The target is the endoribonuclease YbeY from Moraxellaceae.

Target sequence: MSHQVFVSFAEQLADEQVAVYDAIDFEHILTHTLDVMTRKLSDGVEFRYFVDAQAYWDKPKSLGIYVTDDVEGRQLNLDARGKDYATNVLSYPSELPAFMMSELPEIELGELIFCHQVVQKEADEQCKTFEHHFTHLIVHGILHLLGFDHEISDADADEMEGFEIEILAGLGIDNPYLEQ

Starting binder sequence: RLLFLFLSLLSTFPNISFSARRIAERLFRVRIDDDDDDDNERVFSRAYEYLKKKPNIYVKYRVR

Structure prediction before any mutation:
């Protein structure tokens, strides 16, 4: 199964800012995340944004990633969530209905928009490599595109974090939730 | 005829997300060889209602 990640960068980013993403194997991150989550789907976990997913989930998936600066990211967050600051990642789920999943040869998950400066600052503050922190945010964002949310209840947060820990372990990344 | 349905769809939603645009374009590709005009109209009518719900995203990306 061949999943795809479509990556785009804002025109205002400097070449050296864009270059840090050369080390990121986006399609491997997506493929591994989906391998884990497809097993969860088979075990009875539901994806809120893909009702009846089991019927269509053998199709390849695609994901959009857009990386921008904190100025544009601030405006996007204001437009999307009413918050006037740049956040690390914004998710725009496709929420494909069953008829679209049945008609299309692949399943578009949606889009993740990252604010480069916020991601870099967080990595520095948390004493993580940029690659490890950004990979965590990609995994986190993919789970949001499936419909998981850590802000509904403690149980939902524990579930989502548990998936993240398992997925990141398979990518060679330490549990991000042990740090203080 | 199918082409007109598709071009109308895209012209109605010029600022939808990249993923939503890819969905619309792929749907056209899947349906291009289908001779059932009524079914094609049904499919694109439902695609219209889906895209109407998607937020506009105004971004400019680097051309490399």
């Amino acid at each position: 199964m061949s999943h795809q990640v479509f990556v785009s960068f804002a025109e205002q980013l400097a070449d050296e800012q864009v270059a840090v993403y050369d080390a990121i194997d986006f399609e491997h991150i997506l493929t591994h995340t989906l391998d884990v989550m497809t097993r969860k789907l088979s075990d009875g976990v539901e994806f809120r944004y893909f009702v009846d997913a089991q019927a269509y989930w053998d199709k390849p998936k695609s994901l959009g990633i857009y990386v921008t600066d904190d100025v544009e990211g601030r405006q996007l967050n204001l437009d999307a969530r009413g918050k006037d600051y740049a956040t690390n990642v914004l998710s725009y789920p496709s929420e494909l209905p069953a008829f679209m999943m049945s008609e299309l040869p692949e399943i578009e998950l949606g889009e993740l928009i990252f604010c480069h400066q916020v991601v870099q600052k967080e990595a520095d503050e948390q004493c993580k490599t940029f690659e490890h922190h950004f990979t965590h945010l990609i995994v986190h964002g993919i789970l949001h595109l499936l419909g998981f949310d850590h802000e509904i209840s403690d149980a939902d947060a524990d579930e989502m974090e548990g998936f993240e820990i398992e997925i990141l372990a398979g990518l060679g990344i330490d549990n991000p939730y042990l740090e203080q | 005829r199918l082409l007109f349905l598709f071009l109308s769809l895209l012209s109605t939603f010029p600022n939808i997300s990249f993923s939503a645009r890819r969905i619309a374009e792929r749907l056209f590709r899947v349906r291009i060889d289908d001779d059932d005009d009524d079914d094609n109209e049904r499919v694109f009518s439902r695609a219209y209602e889906y895209l109407k719900k998607k937020p506009n995203i105004y971004v400019k990306y680097r051309v490399r």

All structures and outcomes described here are computed predictions, and none has been checked by experiment.

What happens when the binder takes p.Ser17Thr/p.Phe18Leu, where a loop enters its second helix? The pair is predicted to improve binding and becomes the parent sequence. Ser17 only grazes target Glu111, whereas Thr17 packs against both Glu111 and Tyr92, perhaps helped by its extra methyl group. Leu18 gives up the phenylalanine's packing on target Glu111 but keeps the backbone hydrogen bond, and binder Tyr61 gains contact with target Tyr66. Neither mutation can be credited alone.

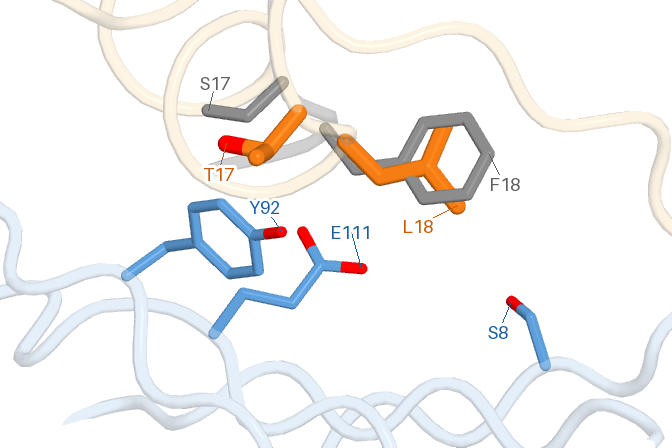
The binder's p.Ser17Thr/p.Phe18Leu near target Ser8, Tyr92 and Glu111, with old side chains gray, new ones orange and target residues blue. Throughout, dashed lines are the polar contacts of just the one model drawn; a bond that most other predictions lack is treated as absent in the text.

How does the new parent respond to p.Tyr50Arg/p.Pro55Met, in the third helix and the following loop? Binding is predicted to weaken sharply, and no reliable pose emerges. Binder Tyr50 normally hydrogen-bonds to the backbone of target Ser94 and rests against Leu96, Pro97 and Met100, while binder Pro55 lies on target Tyr92. A charged arginine probably suits that largely nonpolar patch poorly, though losing the rigid proline may also matter.

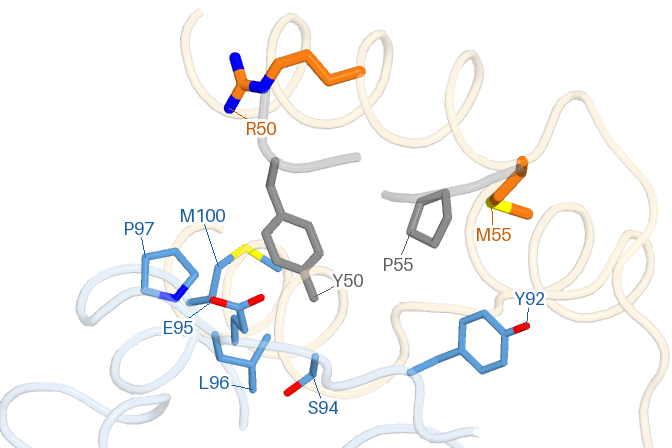
The p.Tyr50Arg/p.Pro55Met variant, laid onto the parent's pose, near target Tyr92, Ser94, Leu96, Pro97 and Met100.

What about p.Tyr50Arg/p.Lys54His? This variant comes out far behind in the prediction, with no dependable placement. Besides removing the tyrosine, it replaces the loop lysine that hydrogen-bonds to the backbone of target Pro93 and Ser94. Histidine is shorter and usually uncharged, so both attachments to this target loop may be lost together.

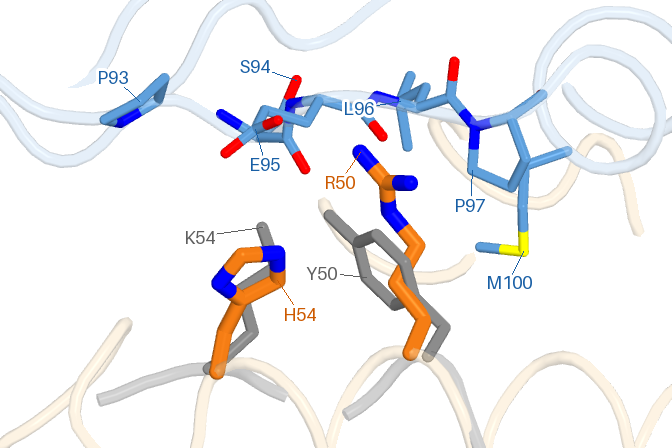
The p.Tyr50Arg/p.Lys54His variant, laid onto the parent's pose, beside target residues Pro93 to Pro97 and Met100.

What does p.Lys54Asp do on its own? It is predicted to diminish binding greatly, leaving the pose uncertain. Lysine can donate hydrogen bonds to backbone carbonyl oxygens, such as those of target Pro93 and Ser94. Aspartate is short, negative and normally only an acceptor, which suggests that the site needs a donor with reach.

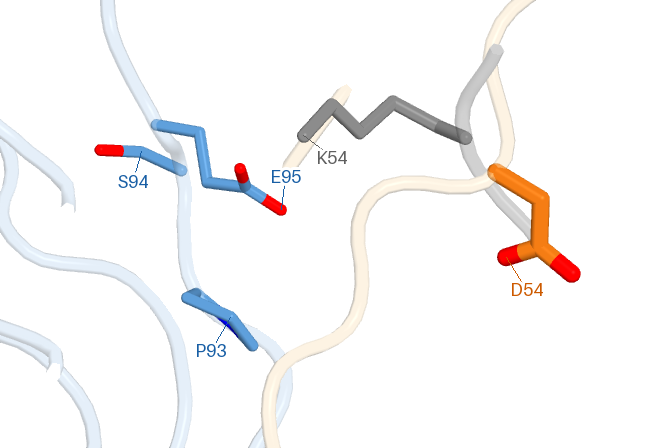
The p.Lys54Asp variant, laid onto the parent's pose, near target Pro93, Ser94 and Glu95.

Where does p.Arg22Tyr/p.Tyr50Ser leave the design? It is far inferior by the score and has no trustworthy pose. In the parent's second helix, Arg22 packs against target Phe6 and forms a salt bridge with Glu108. Tyrosine cannot supply that charge, and serine at 50 is too small to cover the old ring's footprint. Either loss could be responsible.

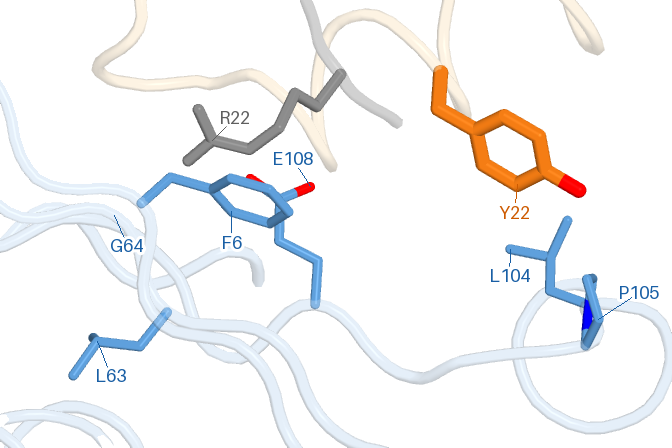
The p.Arg22Tyr mutation, with target Phe6, Leu104, Pro105 and Glu108 among the residues drawn.

How does p.Val43Arg, in the third helix, fare? It is predicted to impair binding severely, and the binder cannot be placed with confidence. Val43 only brushes target Phe99 and Glu103, so its contacts do not explain the result. Arginine might seem a natural partner for the glutamate, but it may disturb the binder's own packing.

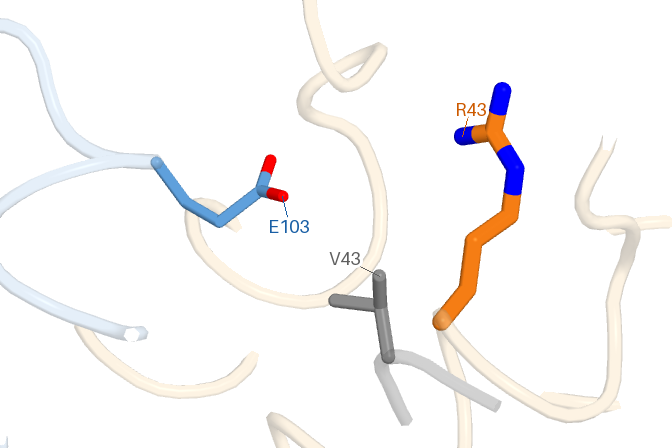
The p.Val43Arg variant, laid onto the parent's pose, near target Glu103.

One helical turn along, what is the effect of p.Arg46Gly? The prediction puts it behind the parent, in a different pose. Arg46 packs against target Phe99, whereas Gly46 makes only glancing contact with Leu96 and Met100. Glycine has no side chain to lay on the aromatic ring and tends to loosen helices, and either could contribute.

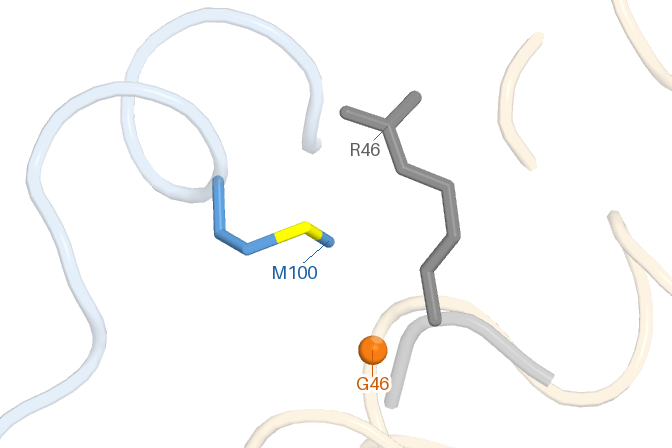
The p.Arg46Gly mutation near target Met100, with the old binder laid onto the new pose.

What follows from p.Val30Ile/p.Tyr58Ile? Binding is predicted to weaken. In the second helix, Val30 packs on target Pro105, and the larger Ile30 also reaches Glu103 and Leu104. In the binder's C-terminal loop, Tyr58 skims target Glu72 and Leu76, while Ile58 skims only Glu72. The contacts offer no clear cause, but they show that touching more of the target does not guarantee a better design.

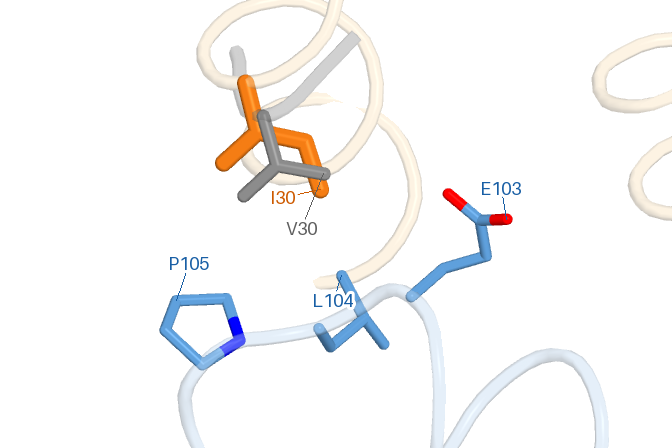
The p.Val30Ile mutation beside target Glu103, Leu104 and Pro105.

What does p.Arg22Leu do by itself? It is predicted to diminish binding drastically, with no settled pose. Leucine could in principle pack against target Phe6, but it cannot pair with Glu108. Like the tyrosine tried earlier, it is uncharged, so the salt bridge is probably an important part of what Arg22 provides.

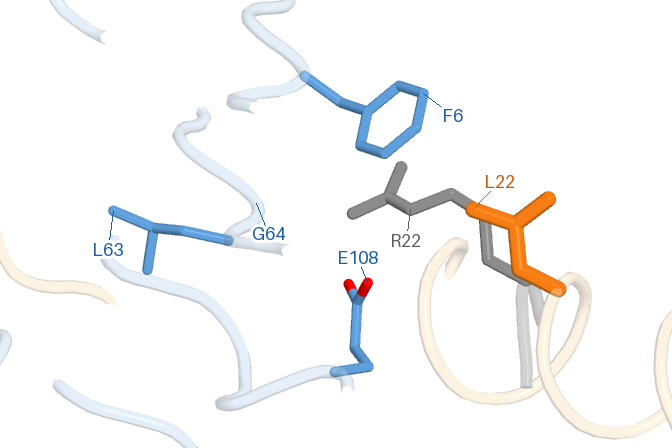
The p.Arg22Leu variant, laid onto the parent's pose, near target Phe6, Leu63, Gly64 and Glu108.

How does the C-terminal loop take p.Ile57Phe/p.Arg62Lys? The variant is inferior by the score. Phe57 keeps the isoleucine's contact with target Tyr92 and adds Leu76. Lys62 still packs on target Glu11, but loses the arginine's packing on Phe9 and its salt bridge with Asp15, and its backbone hydrogen bond moves from Phe9 to Glu11. The lost contacts may outweigh the gain, although the two mutations are not tested separately.

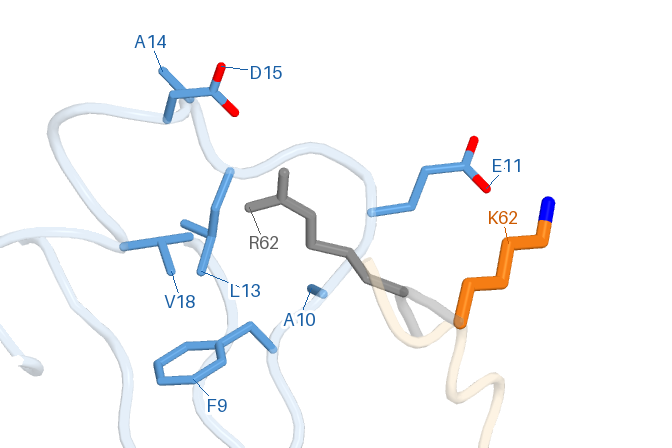
The p.Arg62Lys mutation, with target Phe9, Glu11, Asp15 and Val18 among the residues drawn.

What comes of p.Ser19Thr/p.Arg46Gln? The pair falls far behind in the prediction and yields no credible pose. In the second helix, Ser19 fits against target Glu108, Gly110 and Glu111 and hydrogen-bonds with each, using its own backbone for Glu111. Threonine keeps the hydroxyl, but its methyl may crowd this close fit. Glutamine at 46 may also cover target Phe99 less well than arginine, so the cause stays open.

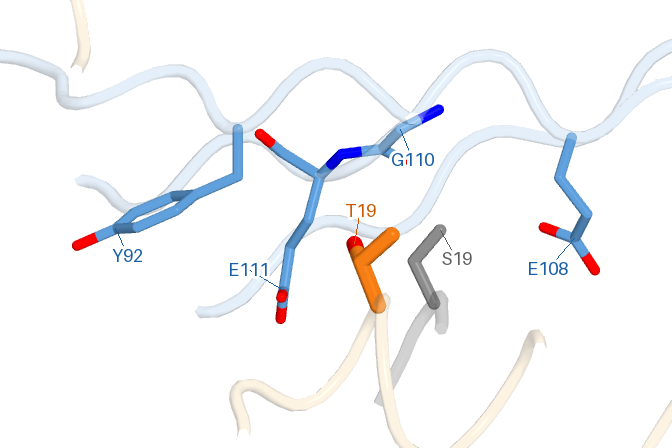
The p.Ser19Thr mutation near target Tyr92, Glu108, Gly110 and Glu111.

And how does p.Lys54Ser/p.Lys60Gln compare with the parent? Binding is predicted to be heavily impaired, and the placement becomes unreliable. Lys60 packs on target Glu11 and uses its backbone to hydrogen-bond with Glu11 and Tyr66, bonds that glutamine could in principle keep. Serine at 54 probably cannot reach the backbone of target Pro93 and Ser94, consistent with the other short replacements there. Removing two positive charges may also count against this acidic target.

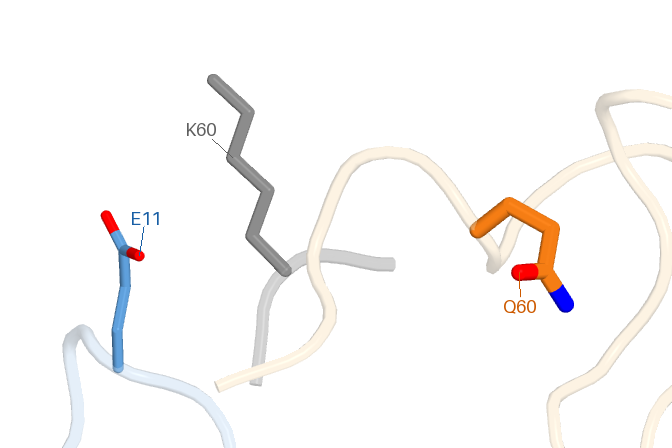
The p.Lys54Ser/p.Lys60Gln variant, laid onto the parent's pose, showing position 60 near target Glu11.

What is the effect of p.Val63Ile, next to the binder's C-terminus? It is predicted to boost binding greatly and is carried forward as the parent sequence. Val63 has no consistent target contact, but Ile63 packs against Ser8 and Tyr66 on the target's strands.

The binder's tail also rearranges. Arg62 moves its backbone hydrogen bond from target Phe9 to Glu11, Arg64 takes over the pairing with Phe9, and Tyr61 gains a hydrogen bond to target Glu111. Binder Pro55 leaves target Tyr92, and binder Lys60 loses its backbone bond to target Tyr66. A single added carbon seems to favor a new alignment of the tail along the target's strand.

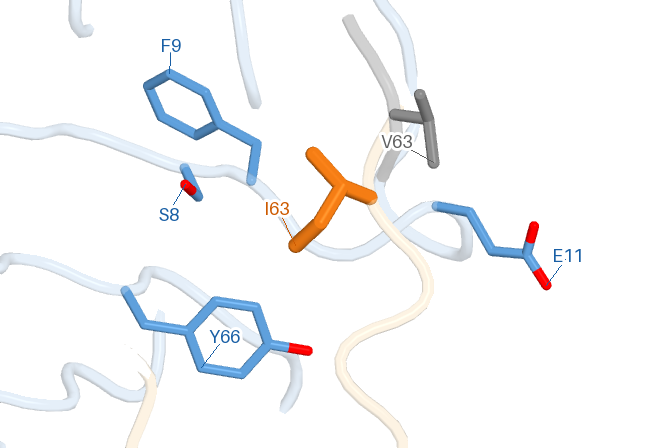
The p.Val63Ile mutation near target Ser8, Phe9, Glu11 and Tyr66, with the old binder laid onto the new pose.

How does this parent handle p.Val43Ile/p.Arg46Gly? It becomes far inferior by the score, without a convincing pose. Val43 still only grazes target Phe99 and Glu103, and glycine again removes the side chain that packs on Phe99. The drop exceeds that for p.Arg46Gly alone, hinting that extra bulk at 43 is unwelcome, though the parent has changed in between.

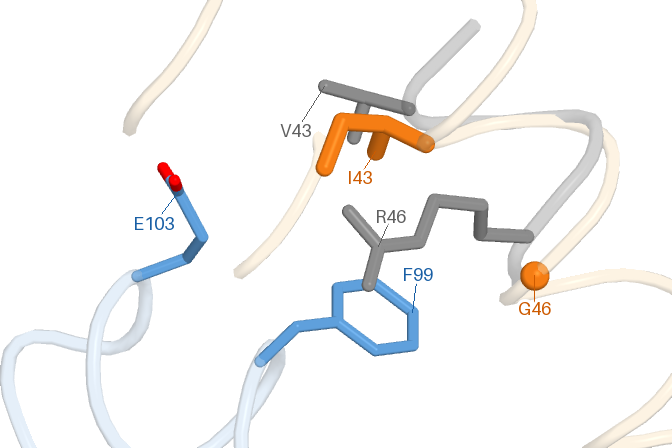
The p.Val43Ile/p.Arg46Gly mutations near target Phe99 and Glu103.

What does p.Tyr50Phe do? It is predicted to weaken binding markedly, and no firm pose is found. Phenylalanine retains the ring that packs against target Leu96, Pro97 and Met100, and lacks only the hydroxyl. That points to the hydrogen bond with the backbone of target Ser94 as a key anchor.

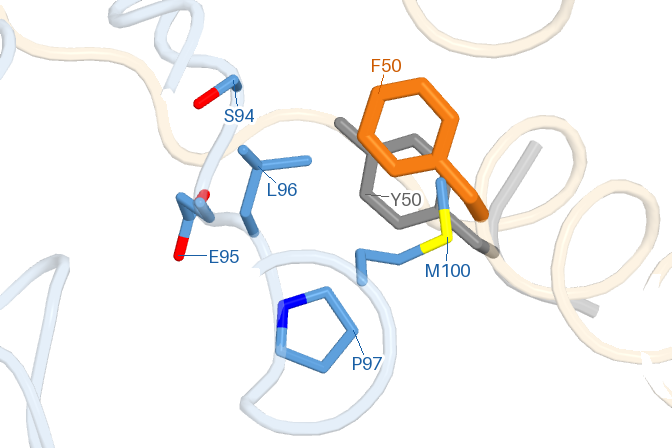
The p.Tyr50Phe variant, laid onto the parent's pose, near target Ser94, Leu96, Pro97 and Met100.

And p.Tyr50Ser, this time alone? It too comes out far behind in the prediction, with an unresolved pose. Serine has a hydroxyl, but is probably too short to bring it to target Ser94 or to cover the neighboring nonpolar patch. Together with the arginine and phenylalanine variants, this suggests that position 50 needs a hydroxyl held at the end of a ring.

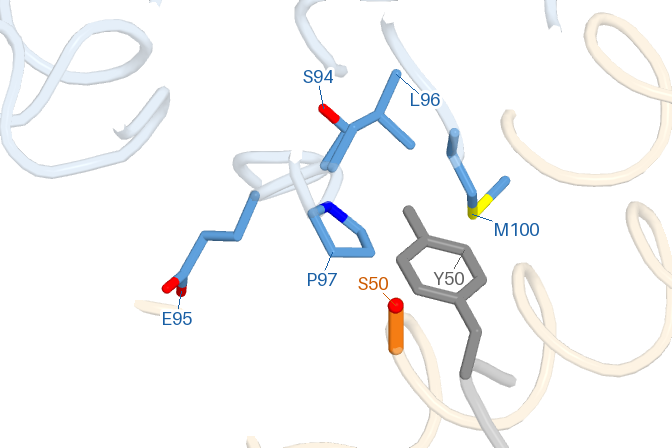
The p.Tyr50Ser mutation near target Ser94, Leu96, Pro97 and Met100.

The best design overall carries p.Ser17Thr/p.Phe18Leu/p.Val63Ile. It comes out far ahead of the starting binder in the prediction, and its interface is modelled with confidence.

Final binder sequence: RLLFLFLSLLSTFPNITLSARRIAERLFRVRIDDDDDDDNERVFSRAYEYLKKKPNIYVKYRIR

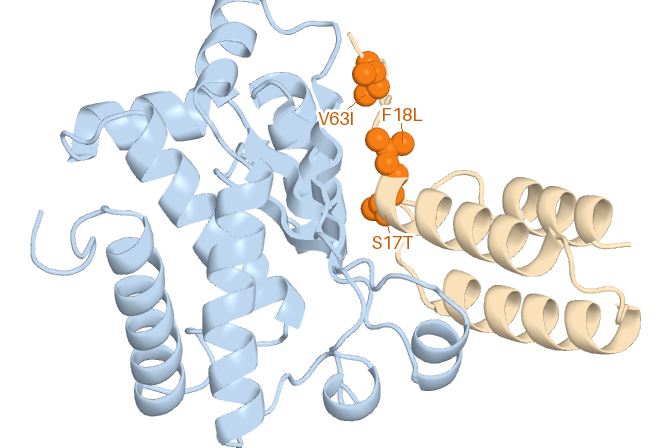
The whole final complex, with the target pale blue, the binder pale orange and side chains that differ from the start as orange spheres.

For this target, the predictions favor a binder whose second helix meets acidic residues with positive charge: Arg22 pairs with target Glu108, and the unvaried Arg26 and Arg31 with Glu106 and Glu103. Binder Ile23, Leu27 and Val30 cover the nonpolar target residues Leu96, Met100, Leu104 and Pro105. Near target Glu111, they favor Thr17 and Leu18 as a pair, beside a small, hydrogen-bonding Ser19.

The target backbone at Pro93 and Ser94 appears to need a long donor such as binder Lys54, along with both the ring and the hydroxyl of binder Tyr50, while binder Arg46 covers target Phe99. In the binder's tail, the predictions favor Ile63 against target Ser8 and Tyr66, flanked by Arg62 and Arg64, which make backbone hydrogen bonds to target Glu11 and Phe9 and salt bridges to Glu11 and Asp15, respectively. They argue against an uncharged residue at binder position 22, glycine at 46, short or acidic side chains at 54, replacing Tyr50 and, more tentatively, anything larger than valine at 43.